Fitting a minibinder to ribonuclease VapC

An aspartate sits among the nonpolar side chains of a helix on ribonuclease VapC from Actinomycetes, offering a binder both a charge to pair with and a place for hydrogen bonds. Our 68-residue minibinder addresses this site with an extended N-terminal loop and two helices. All structures and binding changes here are computed, not measured in a lab.

Target sequence: MIIYIDTSALGRVYLGDQSDSTELTRVVYEGDRPVITSELTDVEIASTLARASRGGVIDSVTANGLLDRYAADTSDTGPLGVVALDSDTIALAQRYVLSTPLRTLDAIHLAACARFGESTPDEVRLLSRDNRQNEAAQALGIALAED

Starting binder: MSIIRRRDESNRERIRSSAFRILEHLLESFVRRLSEHLREDPGGYRALLEDLEAIIEVLEAFVEVFGD

Computed backbone of the complex, before any changes:
Amino acid sequence: MIIYIDTSALGRVYLGDQSDSTELTRVVYEGDRPVITSELTDVEIASTLARASRGGVIDSVTANGLLDRYAADTSDTGPLGVVALDSDTIALAQRYVLSTPLRTLDAIHLAACARFGESTPDEVRLLSRDNRQNEAAQALGIALAED
Amino acid sequence: MSIIRRRDESNRERIRSSAFRILEHLLESFVRRLSEHLREDPGGYRALLEDLEAIIEVLEAFVEVFGD
Repeated sequence: MIIYIDTSALGRVYLGDQSDSTELTRVVYEGDRPVITSELTDVEIASTLARASRGGVIDSVTANGLLDRYAADTSDTGPLGVVALDSDTIALAQRYVLSTPLRTLDAIHLAACARFGESTPDEVRLLSRDNRQNEAAQALGIALAED
Repeated sequence: MSIIRRRDESNRERIRSSAFRILEHLLESFVRRLSEHLREDPGGYRALLEDLEAIIEVLEAFVEVFGD
């Protein structure tokens, strides 16, 4: 089993501000399962940290340090694999938006999860902390890491 | 579909590259859906709005990261 983690869950690892942040941290760094995300997460994590800094939740030195940690985590030697977003993934996300109440960026995560699952014999399951995302995944036949 | 290789790049360059790739795909999608909407009944109206909102969100993220 491979875990696709979206930004709603991964952001909790870096900010450490939720009751489940410790468990999500273990999943990424100490878990037995490969964890992947996509190029969309580069943008969304950066935005999350920038907003936290502008809102005074963390200072800019801390935000830059956390972004450096994300860069290391998504490097060739880090615990997070990153899938590229290609035209086929965007096309699948477009179809999801037509059939399911999803924001386009949320659908991109689901499409990346599903398309990576098509390219490997391993089952790929979504790890999200957004209830609407989990509901949409189940409606589209995408299994959740936490059932 | 495969895991991409990530060699030593600055965080800012990688984020910029990802944002650009995403924006390119979203703009192509928006143009396609708009063209279909103009030829067909408004069944794709919600999808047009979602694509536009996604473009705005990526642009806002870009400003958040590079707007200093």

That aspartate is the target's D42. Each mutant is made from, and compared with, the working design, meaning the best binder so far. Replaced residues always belong to the binder, and the partners they touch belong to the target.

The first mutant combines I3M and E64P. In the loop, I3 rests on G81, V82 and F116, while E64 in helix 2 touches R51 and forms a salt bridge with R54. A quick pass on the pair predicts weaker binding, so neither is kept. No reliable pose emerges, though proline may disrupt the helix as well as removing the charge.

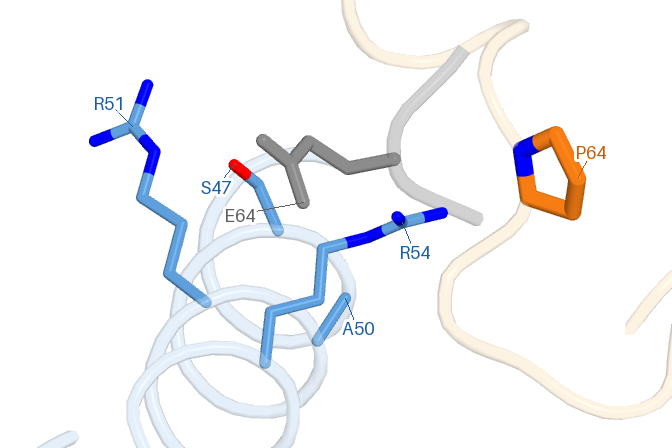
E64P laid onto the earlier pose near target R51 and R54, with the old side chain gray, the new one orange and target residues blue. The close-ups each come from a single predicted structure, whose polar contacts are dashed; the text counts only contacts that most of the models share.

Next come R6Y, R14Q and A54G. Loop residue R6 pairs with D42 and hydrogen-bonds to T74, R14 touches D42, and A54 meets T104 and L105. Put simply, this binder is predicted to stick about as before, and the working design stays. All three new residues make only glancing contact, but the binder's R7 takes over D42, perhaps compensating.

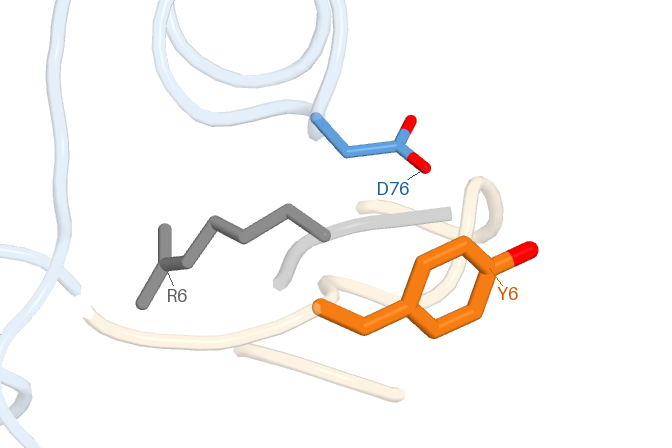
R6Y near target D76, with the old binder laid onto the new pose.

R14V and E64W alter the helix 1 contact with D42 and the helix 2 salt bridge to R54. Per the model, they probably leave affinity about the same, and neither is kept. Valine still touches D42, while tryptophan lies across A50, R51 and R54, possibly trading charge pairing for packing.

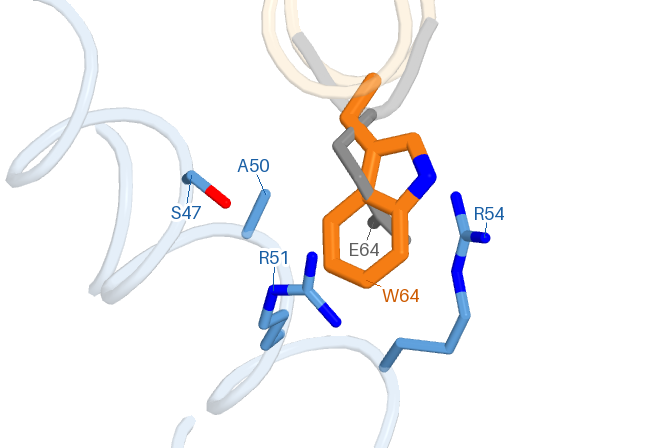
E64W beside target A50, R51 and R54.

Another mutant carries R5D, I22V and D68N. R5 grazes D76, I22 sits against L40 and L85, and the binder's terminal D68 pairs with R54. Following these replacements, predicted binding is essentially unchanged, and they are set aside. D5 faces a like charge, V22 loses L85 and N68 lets go, suggesting that the old contacts contribute little here.

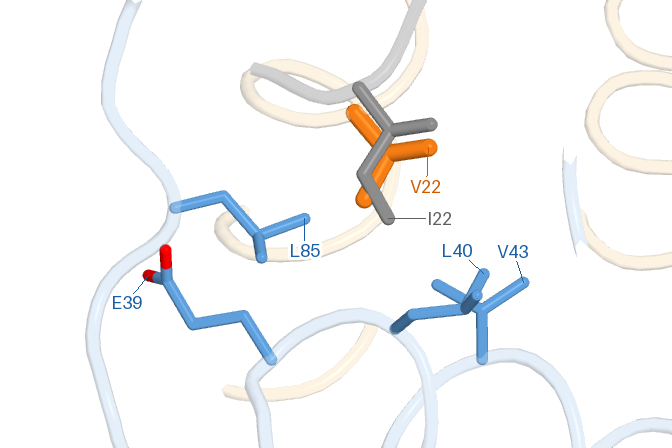
I22V among target E39, L40, V43 and L85.

R32Q and D51S change an arginine that brushes Q94 and an aspartate hydrogen-bonded to T104. On a quick pass, the modelled pair seems binding-neutral and is not adopted. Q32 has no lasting partner, and S51 bonds to Q94 as the binder's S29 loses its bond there, perhaps an even exchange.

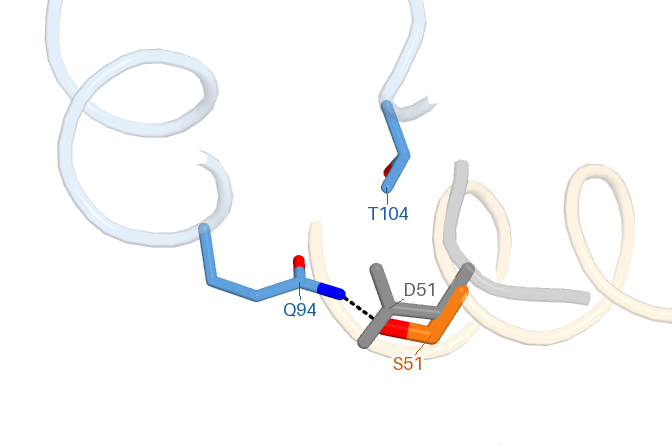
D51S with target Q94 and T104.

L48I alters a helix 2 residue with no consistent target contact. Put simply, the binder is expected to hold much as before, and leucine stays. Isoleucine finds no partner either, which likely explains the indifference.

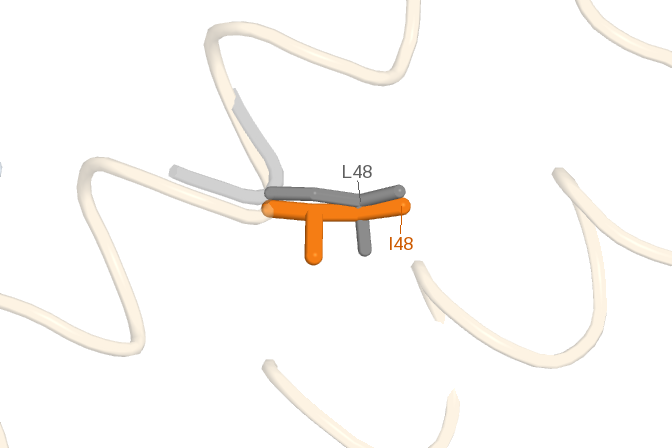
L48I, with no target residue near enough to draw.

N11P replaces an asparagine early in helix 1 that touches L67 and A71 and hydrogen-bonds to target D68 and the L67 backbone. Per the model, it probably boosts affinity, and it joins the working design. Proline keeps the packing but drops both bonds. Its rigid ring may steady the start of the helix, where proline is often comfortable.

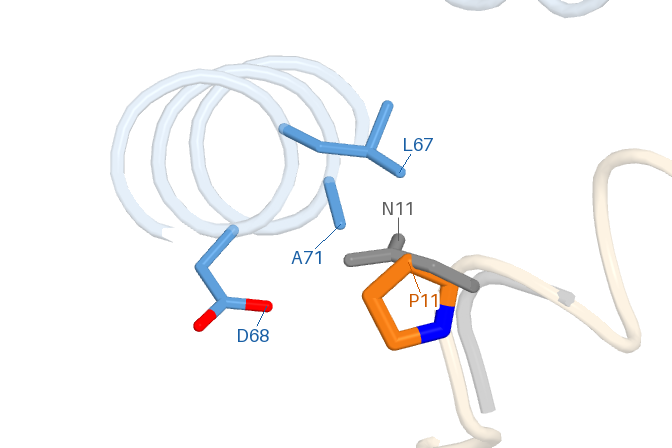
N11P against target L67, D68 and A71.

L26K, V58F and E60D arrive together. L26 lightly contacts I90, T104, L105 and I108, V58 rests on L105, and E60 has no regular partner. Following this set, the complex shows severely impaired predicted binding, and all three are dropped. There is no dependable pose to inspect. A charge in a greasy patch or an oversized ring could be responsible.

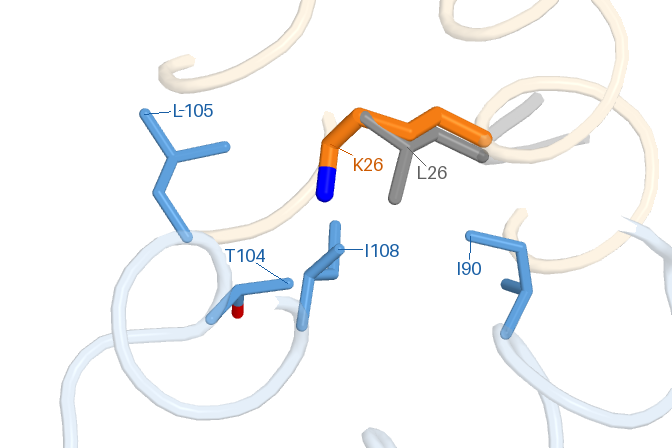
L26K near target I90, T104, L105 and I108.

D51S returns alongside H25R. H25 lies against D86, S87 and I90, and D51 now bonds to Q94 and T104. A quick pass predicts that the pair helps binding, and both carry forward. R25 keeps the packing and adds a hydrogen bond to the L85 backbone, while S51 holds Q94. Arginine's reach may help, though neither replacement is tested alone.

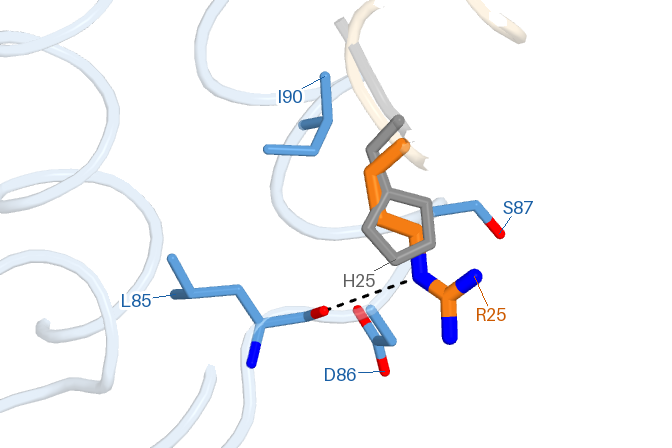
H25R beside target L85, D86, S87 and I90.

Next are R14Q, G44E and A61D. R14 now bonds to T74 and the A71 backbone, G44 sits in a loop without a steady partner, and A61 skims V43 and S47. Put simply, the trio is predicted to make the binder stick more tightly, and it is kept. Q14 bonds to D42 and T74, E44 grazes L98, and D61 bonds to S47 and pairs with R51. An acid plausibly suits that basic patch, but the credit cannot be divided.

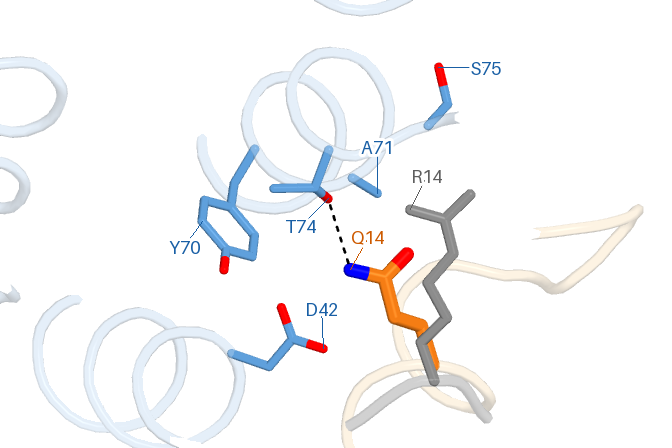
R14Q among target D42, A71 and T74.

R6Y now comes with A54S. R6 pairs with D42 and touches V82, while A54 meets T104 and L105. Per the model, this probably lowers affinity, so the working design stands. Tyrosine only brushes D76, and S54 retains just L105. The binder's R7 picks up D42, but its L26 and E50 lose contacts, which may account for the cost.

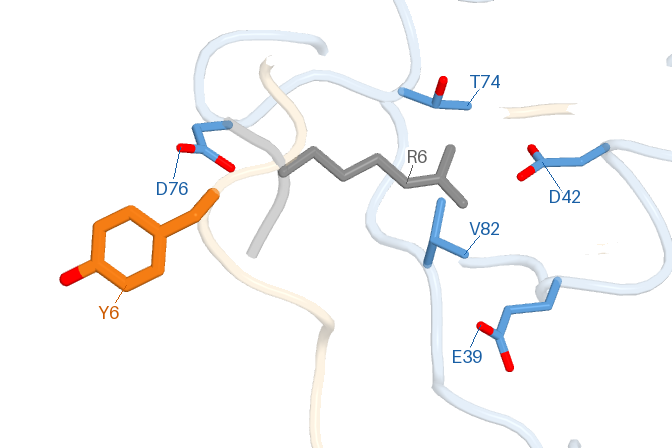
R6Y near target D42, D76 and V82.

Another mutant joins R6Y to E28D and E36S, at two helix 1 positions without steady target contacts. Following these replacements, modelled binding is impaired, and none is kept. D28 and S36 remain unengaged, and the binder's R7 again takes over D42 from position 6. Its M1, I22 and L26 each lose a contact, suggesting an imperfect rearrangement.

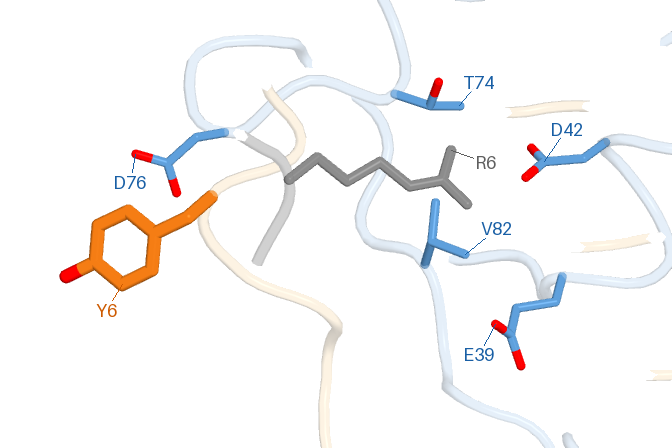
R6Y with target E39, D42, T74, D76 and V82.

I15V trims a side chain touching D42, A46 and L67, while V58L lengthens one touching L105. On a quick pass, the pair seems to help predicted binding, and both enter the working design. V15 settles against D42, Y70 and A71, and L58 reaches V43 as well as L105. Together they may seat the helices more snugly.

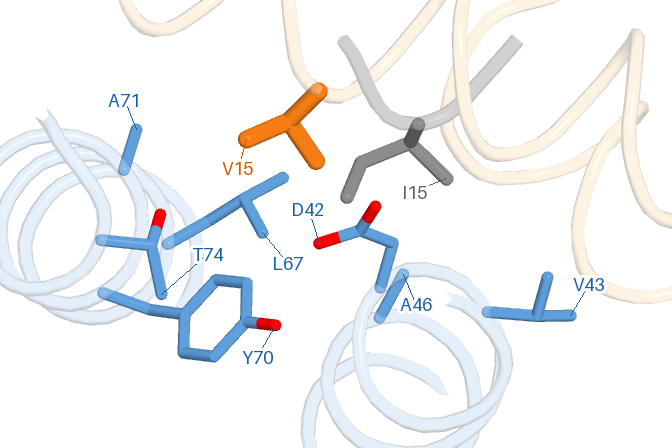
I15V among target D42, A46, L67, Y70 and A71.

R6Y is then paired with H37A. Here R6 engages D42, T74, S75, D76 and V82, while H37 just reaches L98. Put simply, the predicted grip is about the same, and neither is adopted. Both new residues lack stable contacts, and the binder's R5 takes up D42. Since a neighboring arginine steps in for every R6Y mutant, that handover cannot explain their differing outcomes.

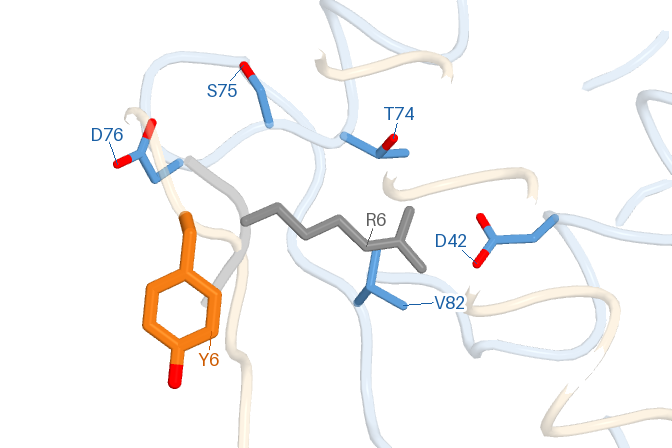
R6Y beside target D42, T74, S75, D76 and V82.

L23I and S29E fall in helix 1, where L23 touches V43 and S29 hydrogen-bonds to Q94. Per the model, affinity probably drops, and both are discarded. I23 still meets V43, while E29 lies against I90 and Q94 without those bonds. Their loss may matter, as may isoleucine's branching near the backbone.

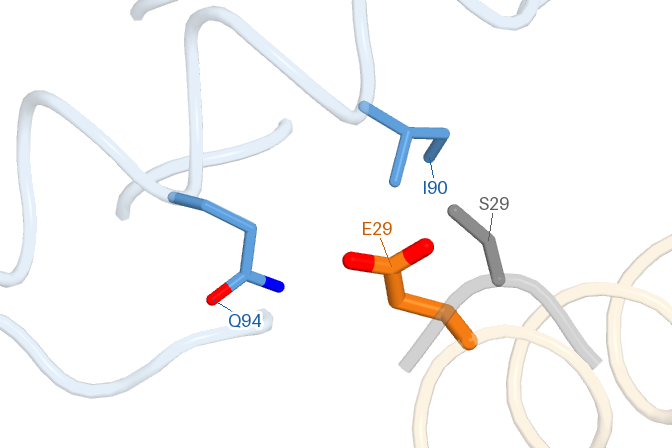
S29E near target I90 and Q94.

L23I also appears with D8N, which replaces a loop aspartate bonded to S75 and T77. Following this pair, the complex shows weaker computed binding, and the working design stays. N8 keeps S75 but loses T77, and I23 still touches V43. Isoleucine is a shared suspect in these two mutants, though it is never isolated.

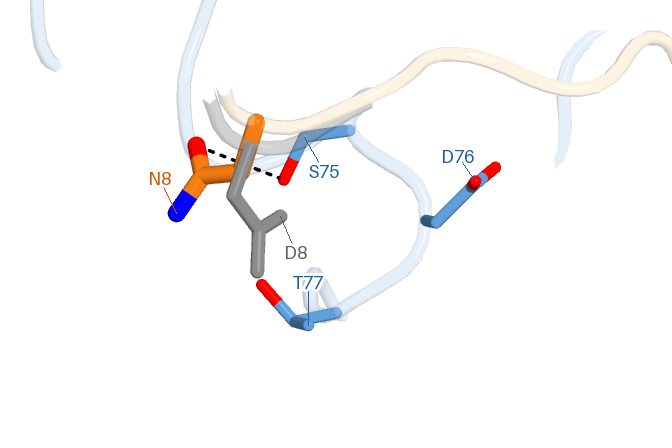
D8N beside target S75, D76 and T77.

R12Y and S18Y replace two polar helix 1 residues. R12 bonds to N64, touches L67 and pairs with target D68, while S18 bonds to D42. A quick pass predicts that the tyrosines hurt binding, so neither is kept. Y12 retains only L67 and Y18 scarcely meets D42, suggesting that the rings cannot make up for the lost polar bonds.

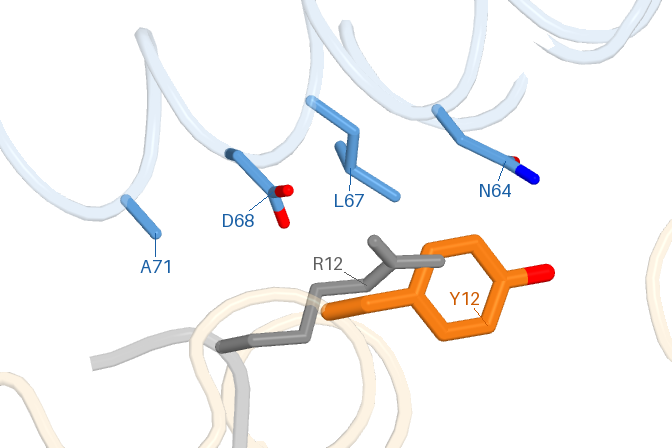
R12Y among target N64, L67, D68 and A71.

The best design overall carries N11P, R14Q, I15V, H25R, G44E, D51S, V58L and A61D. It is predicted to bind far better than the start, with a confidently modelled interface.

Final binder: MSIIRRRDESPREQVRSSAFRILERLLESFVRRLSEHLREDPGEYRALLESLEAIIELLEDFVEVFGD

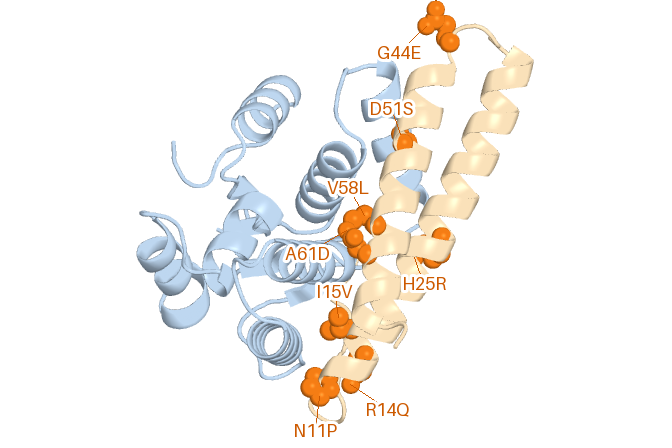
The final complex, with the target pale blue, the binder pale orange and side chains that differ from the start as orange spheres.

For this target, the predictions favor a binder whose M1, I3 and I4 lie along the target strand around V82, and whose R6 and small, polar S18 meet D42. They favor proline at binder position 11, and the best design keeps D8, R12, R25 and S29 as polar partners for target T77, D68, the L85 backbone and Q94, respectively. Medium-sized nonpolar residues at binder positions 15, 23, 26 and 58 cover the greasy patches, while its acidic D61 faces target R51 and R54.

The cautions come from combined replacements, so they are tentative. The predictions lean against proline at binder position 64, lysine at 26 with phenylalanine at 58, isoleucine at 23, and tyrosines at 12 and 18. No mutant with tyrosine at 6 improves predicted binding.